The site on this spore coat protein U domain-containing protein poses a mixed chemical problem. Its strands and loops are rich in glycine, serine and threonine, with aliphatic side chains and a lysine among them, so a binder must satisfy backbone groups and hydroxyls while also covering nonpolar surface. The binder here is a 117-residue nanobody. All structures, and all gains and losses in binding, are computed estimates rather than measurements.

Target sequence: MKKVLLAAFALIATYGIADANVMTVQNLTACTYTLSTSTGQILTAPPGLSTFTSTGSLHFVATKVVYNFGVFPETTLGVGLGSPYANTMGQTTPPCLVGTTYYTGSWSQASPTANATLVIF

Starting nanobody: QLQLVESGGGLVQAGGSMRLSCAASGSISNYNMGWHRQAPGKQRELVAAIDGDSTLYDDSVKGRFTISRDNTKNTVYLQMNSLKVEDTAVYYCARGEPKRYLIWDYWGQGTQVTVSS

Predicted starting complex, target first:
Amino acid sequence: MKKVLLAAFALIATYGIADANVMTVQNLTACTYTLSTSTGQILTAPPGLSTFTSTGSLHFVATKVVYNFGVFPETTLGVGLGSPYANTMGQTTPPCLVGTTYYTGSWSQASPTANATLVIF
Amino acid sequence: QLQLVESGGGLVQAGGSMRLSCAASGSISNYNMGWHRQAPGKQRELVAAIDGDSTLYDDSVKGRFTISRDNTKNTVYLQMNSLKVEDTAVYYCARGEPKRYLIWDYWGQGTQVTVSS
């Protein structure tokens, strides 16, 4: 059996992923948002639960949460470590929102390298 | 609105060097500035960031790439040394809020870097 080869392959794969973190997104609204993350990733968060893994060796520590990305007018907020709570009050209301004129983002993360949770409501 | 224009990309042989420039139409002095890249078929990733005198690098480029800025010219640079084929990508300049959050508000159109073996 090629146990040594499997161990070497697993070690190489581990180096490629060792520094990643996971952002769990709970989108409690009926809107789909674009996330423009601290890692430079552009991600899509449909209603419900999504999970994302950071690329490269840098971590998710912040994101913009954007409705109507790239199309005027955008509605947007930014959250992350150091600014864990924001809303879009006073901006254009996304037509997919029900019972409110703005959405709110809440960021939870224990340290800059820990996994992160984003709640959108 | 702020405009960011990247330049300096092109074709280079592996082991070579290249310097990218990002000219901003407004001040960069108190803002986070960053270089990101997107290789074919991959997601865009942060390569390097600078906030004041503090710098941050992806592990894949540490010791090879250097981010710097000239606030009098509103220009950010990426010096790329010991280039590898894996560095082939479109490179984007970005500006973010003057906080450690790495929240990117403005993006350039990108410049292609191609590293041939």

Numbering runs sequentially along each chain, not by an antibody scheme. In the starting model, framework residues Gln43, Arg44, Leu46 and Asp59 hydrogen-bond to target Gln41, Gly40, Thr39 and Ser57, respectively. The CDR2 and CDR3 loops supply the rest of the interface, including a salt bridge from Asp105 to target Lys64. Each step makes replacements in the baseline, the best design so far, and is compared with it.

## Step 1: L102Y+I103Y

In CDR3, Leu102 rests against target Ser38 and Val61, and Ile103 against target Ala62, Lys64, Gly78 and Val79. On this prediction, turning both into tyrosine would make binding weaker. The variant has no reliably placed complex. The rings may be too bulky for surfaces that accommodate aliphatic chains, although their effects cannot be separated.

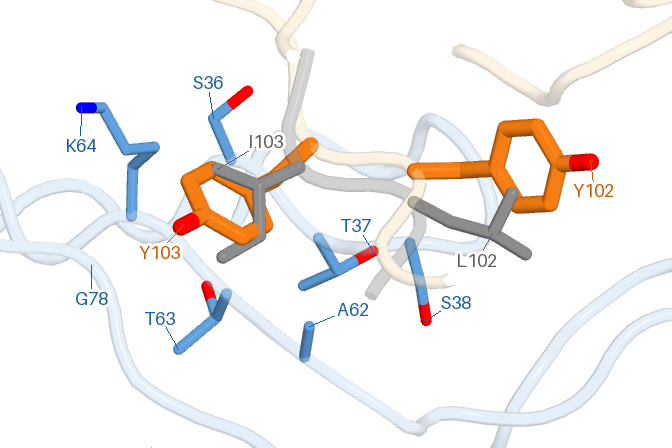
L102Y+I103Y near target Ser38, Ala62, Lys64 and Gly78, with old side chains in gray, new ones in orange and target residues in blue. Dashes in these pictures mark polar contacts in a single prediction; some don't hold up in repeat predictions, and the text doesn't count them.

## Step 2: Y57R+L102F

Binder Tyr57, in CDR2, only grazes target Leu58, while Leu102 contacts target Ser38 and Val61. In the Y57R+L102F variant, the predicted association is far weaker than in the baseline. Its binding geometry is uncertain, and the added charge, the added ring or both could be responsible.

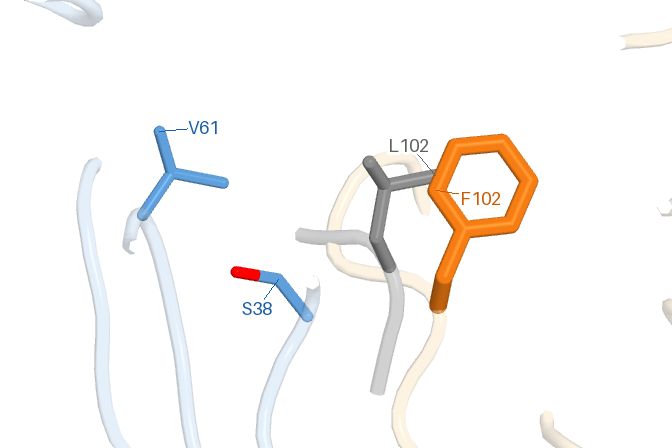
L102F beside target Ser38 and Val61.

## Step 3: L102F

Phenylalanine alone now replaces the leucine lying against target Ser38 and Val61. With L102F, computed binding drops sharply, and no dependable arrangement emerges. This replacement is thus sufficient for a large loss without Y57R. Since both side chains are hydrophobic, the likely difficulty is the size and flat shape of the ring.

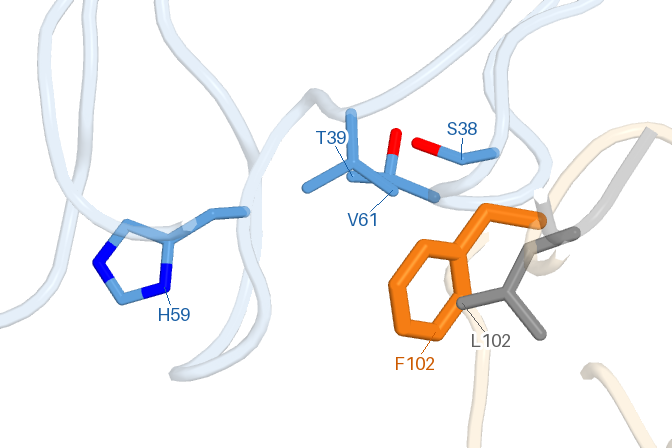
L102F, with the variant laid onto the baseline pose, near target Ser38, Thr39, His59 and Val61.

## Step 4: E97D+I103L

Glu97 in CDR3 has no lasting target contact, whereas Ile103 touches target Ala62, Lys64, Gly78 and Val79. Relative to the baseline, E97D+I103L is expected to bind far worse. The complex is too uncertain for contacts to explain why. Shortening an acid and moving a branch point look conservative, yet this background does not appear to tolerate the pair.

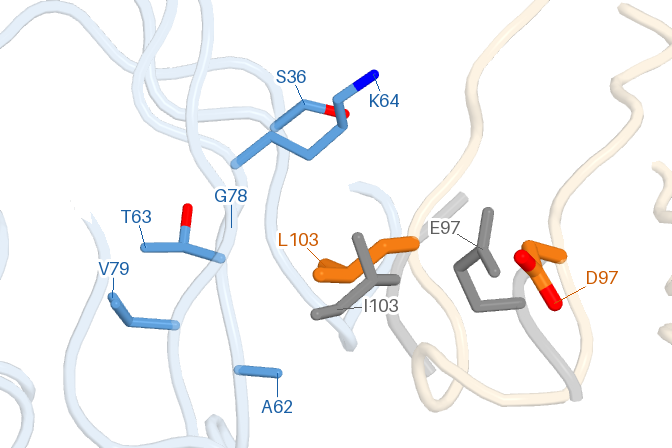
E97D+I103L, with target Ala62, Thr63, Lys64, Gly78 and Val79.

## Step 5: L56F+I103V

Leu56 in CDR2, which leans on target Leu58, becomes aromatic, and Ile103, beside target Ala62 and Lys64, loses a carbon. On this prediction, L56F+I103V would make binding much weaker. No trustworthy contacts can be assigned. Crowding at position 56 or reduced packing at 103 might contribute, but neither is isolated.

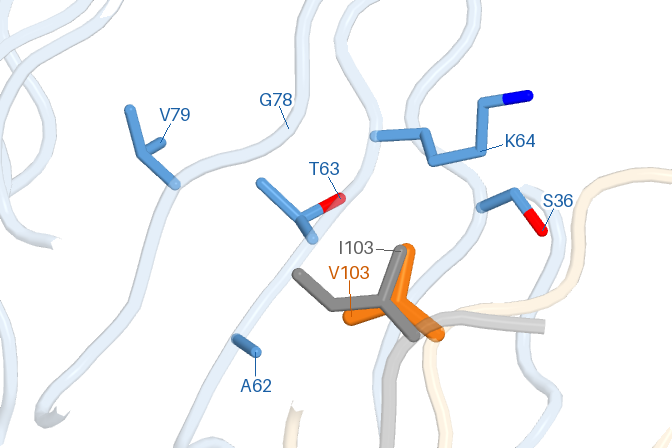
I103V near target Ala62, Thr63, Lys64, Gly78 and Val79.

## Step 6: Y57L+D58T

Binder Tyr57 brushes target Leu58, and binder Asp58 hydrogen-bonds to both the backbone and the side chain of target Ser57. In the Y57L+D58T variant, the modelled hold on the target is far weaker than in the baseline, and the binder has no settled position. Threonine may be unable to reproduce the carboxylate's hydrogen bonds, though losing the tyrosine could also matter.

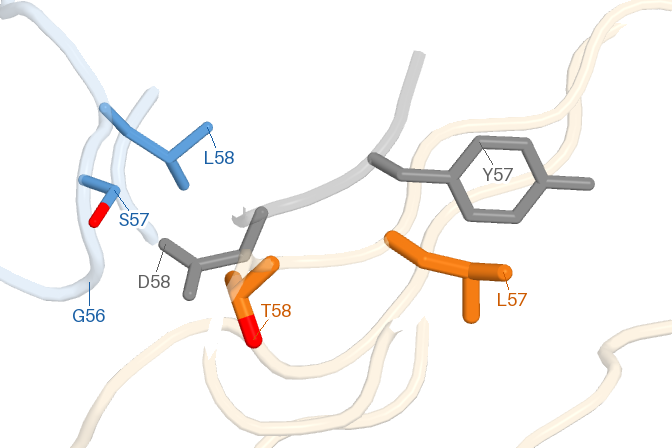
Y57L+D58T beside target Gly56, Ser57 and Leu58.

## Step 7: Y57M

Flexible methionine replaces binder Tyr57, with its marginal contact to target Leu58. Predicted binding goes down with Y57M. Met57 touches the same target residue just as lightly, so the contacts do not explain the loss. The tyrosine may instead support the local structure of the nanobody.

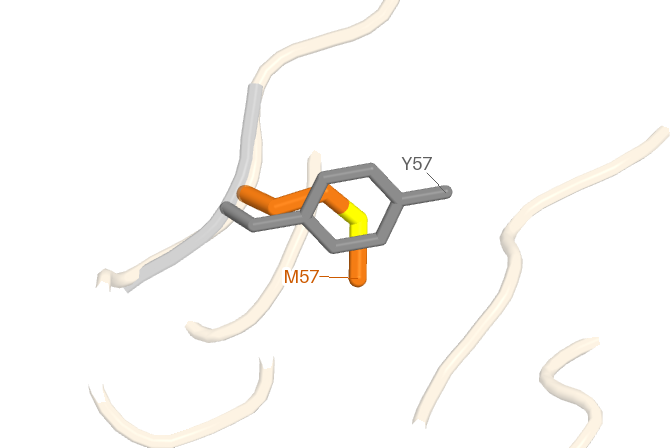
Y57M, with no target residue close enough to be drawn.

## Step 8: D58S+L102N

Binder Asp58 hydrogen-bonds to target Ser57, and Leu102 covers target Ser38 and Val61. Relative to the baseline, D58S+L102N is predicted to bind much worse, with no well-defined complex. Serine has less reach than aspartate, and asparagine would bring a polar amide to a nonpolar valine, so either replacement could be costly.

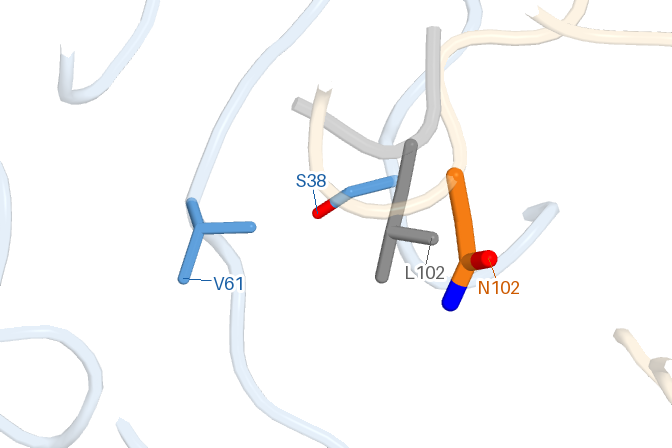
L102N next to target Ser38 and Val61.

## Step 9: P98Y+R100P

This pair removes a proline from CDR3 and adds one further along, at positions where neither Pro98 nor Arg100 consistently meets the target. On this prediction, P98Y+R100P would weaken binding. The variant cannot be placed with confidence. Because proline restricts the backbone, moving it may reshape the loop that presents binder residues 102 to 105.

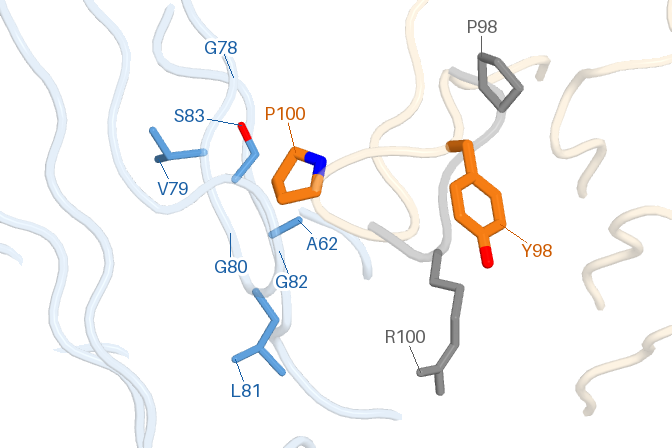
P98Y+R100P, with the variant laid onto the baseline pose, near target Ala62 and Gly78 through Ser83.

## Step 10: Y57H

Histidine puts a smaller, more polar ring in place of binder Tyr57, which skims target Leu58. In the Y57H variant, computed binding is far weaker than in the baseline. No reliable geometry is available to explain this. Together with Y57M, the result suggests that the tyrosine matters more than its slight target contact implies.

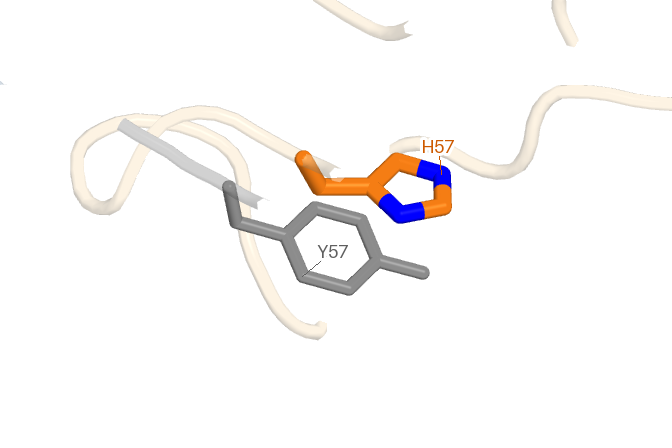
Y57H, with no target residue near enough to appear.

## Step 11: E97D+R100V

Glu97 is shortened and Arg100 gives way to a small hydrophobic residue, neither having had a steady partner on the target. With E97D+R100V, predicted binding goes up, and this variant succeeds the starting design as the baseline.

Val100 now lies against target Ser83, and binder Ile103 gains contact with target Thr63, while Asp97 remains without a steady partner. A compact valine may settle on this surface more readily than a long, charged arginine. An indirect contribution from E97D cannot be excluded.

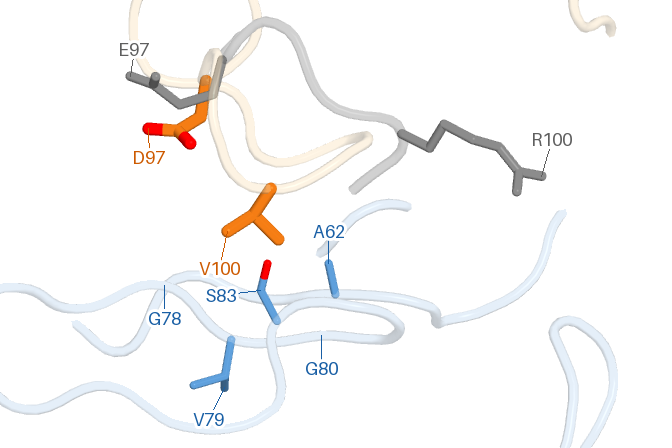
E97D+R100V, with the old binder laid onto the new pose, near target Ala62, Gly78, Val79, Gly80 and Ser83.

## Step 12: L56F+L102I

Binder Leu56 meets target Leu58, and Leu102 meets target Ser38 and Val61. Relative to the new baseline, L56F+L102I is expected to bind far worse, and its orientation on the target is unresolved. L56F also features in the loss at step 5, which casts suspicion on it, but branching nearer the backbone at 102 could equally disturb packing.

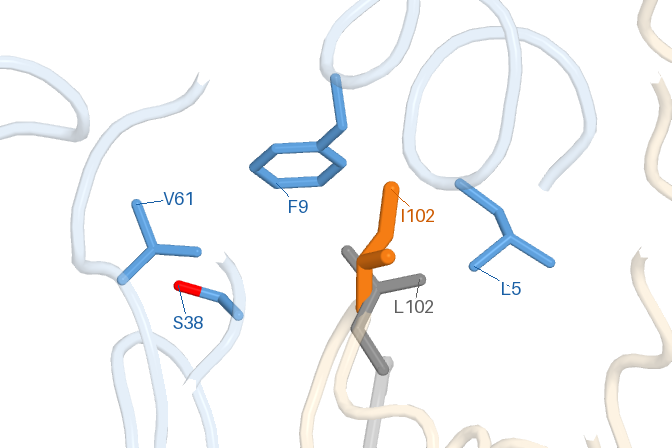
L102I among target Leu5, Phe9, Ser38 and Val61.

## Step 13: L56E

Glutamate replaces binder Leu56, the nonpolar partner of target Leu58. On this prediction, L56E would make binding far weaker. The complex is poorly defined, but the loss belongs to this replacement alone. A carboxylate is costly to strip of water, and a leucine side chain probably offers it nothing in return.

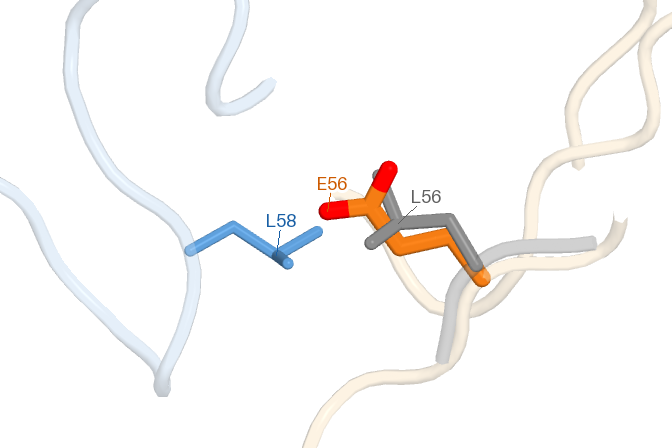
L56E beside target Leu58.

## Step 14: L56V+L102Y

Binder Leu56, against target Leu58, is shortened, and Leu102, against target Ser38 and Val61, is enlarged. In the L56V+L102Y variant, the modelled interaction is much weaker than in the baseline, and no credible contacts can be read. Valine may fall short of its partner, while tyrosine may share the shape problem inferred for phenylalanine at 102.

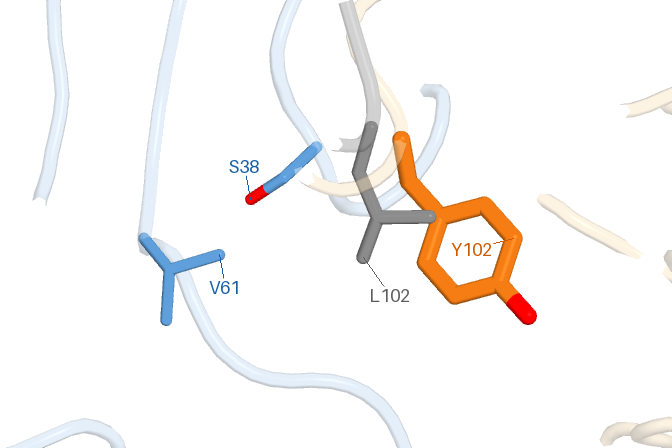
L102Y beside target Ser38 and Val61.

## Step 15: L102T+W104Q

Both binder residues engage target Ser38: Leu102 sits against it and Val61, and Trp104 hydrogen-bonds to its backbone. With L102T+W104Q, computed binding falls steeply, leaving no convincing bound arrangement. Glutamine can donate a hydrogen bond but lacks the rigidity of an indole, and threonine offers less nonpolar surface than leucine. Either difference could contribute.

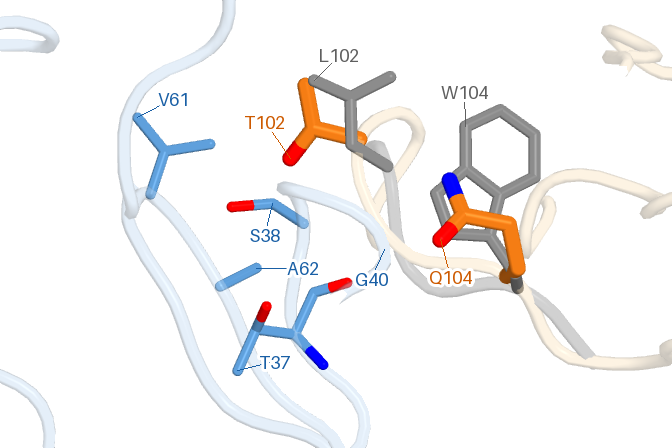
L102T+W104Q near target Thr37, Ser38, Gly40, Val61 and Ala62.

## Step 16: N32A+I103V

Asn32 in CDR1 has no persistent target contact, and Ile103 currently touches target Ala62, Thr63, Lys64 and Gly78. Relative to the baseline, N32A+I103V is predicted to bind better, and both replacements are carried forward.

Ala32 also lacks a steady contact. Val103 keeps target Ala62, Thr63 and Lys64 but gives up Gly78, while binder Val100 gains target Gly78 and Val79. CDR3 may be settling differently, through either replacement. Valine is evidently acceptable at 103 here, so the loss at step 5 may reflect L56F or the earlier background.

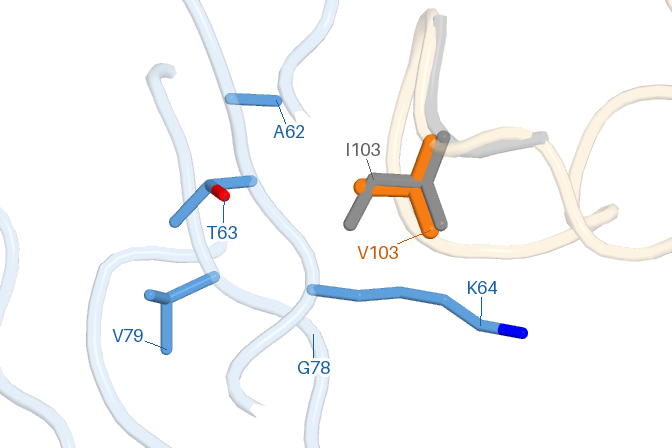
I103V alongside target Ala62, Thr63, Lys64, Gly78 and Val79.

## Step 17: D58L+Y101L

Binder Asp58 hydrogen-bonds to target Ser57, and Tyr101 in CDR3 makes glancing contact with target Ala62. On this prediction, leucine at both positions would make binding far weaker. The variant has no dependable placement. A leucine side chain cannot accept hydrogen bonds, a plausible cause that agrees with steps 6 and 8, although Asp58 is not replaced alone in any of these variants.

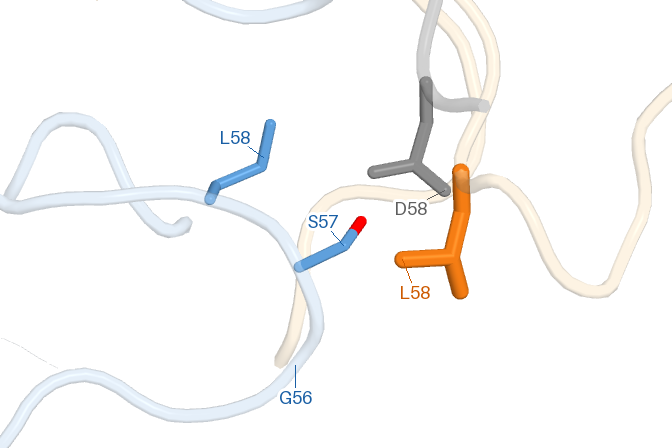
D58L beside target Gly56, Ser57 and Leu58.

## Step 18: V103L

Leucine lengthens binder Val103, which contacts target Ala62, Thr63 and Lys64. In the V103L variant, predicted binding is stronger than in the baseline, and the replacement is kept.

Leu103 retains those partners and also reaches target Gly78, which binder Val100 no longer touches. The longer chain probably fills this patch better. However, Leu103 and Asp97 together give a large predicted loss at step 4, so their value appears to depend on R100V, N32A or both.

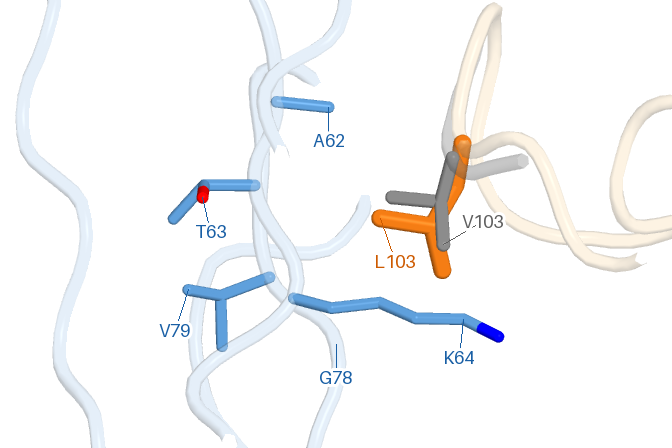
V103L alongside target Ala62, Thr63, Lys64, Gly78 and Val79.

## The resulting design and the target's preferences

The best design overall carries N32A+E97D+R100V+I103L. It is predicted to bind far better than the starting nanobody, through a confidently modelled interface.

Final sequence: QLQLVESGGGLVQAGGSMRLSCAASGSISNYAMGWHRQAPGKQRELVAAIDGDSTLYDDSVKGRFTISRDNTKNTVYLQMNSLKVEDTAVYYCARGDPKVYLLWDYWGQGTQVTVSS

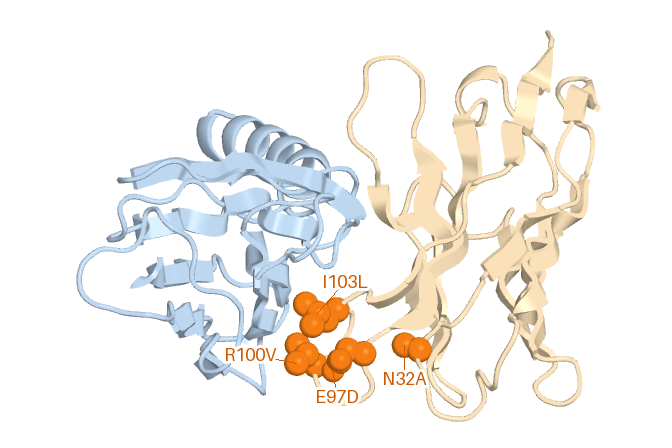
The whole final complex, with the target in pale blue, the binder in pale orange and side chains that differ from the start as orange spheres.

The predictions favor a binder that pairs polar anchors with closely fitted aliphatic side chains. Binder Asp58 hydrogen-bonds to target Ser57, and Trp104 to the backbone of target Ser38. Variants lacking either fare much worse, though each carries a second replacement. The framework hydrogen bonds from Gln43, Arg44, Leu46 and Asp59 persist, as does the salt bridge from Asp105 to target Lys64, but these positions are untested. So is the possible repulsion between binder Asp59 and nearby target Asp19.

For packing, the predictions favor leucine at 56 against target Leu58, and leucine at 102 against target Ser38 and Val61. In the company of binder Ala32 and Asp97, they also favor valine at 100 against target Ser83, with leucine at 103 across target Ala62, Thr63, Lys64 and Gly78. These last choices are best treated as a set, because the preference at 103 appears to depend on its surroundings.

The clearest things to avoid are phenylalanine at binder position 102, glutamate at 56, and exchanging Tyr57 for methionine or histidine, since each lowers predicted binding alone. Paired replacements argue less directly against aromatic rings at 56 or 103, polar residues at 102, and moving the CDR3 proline.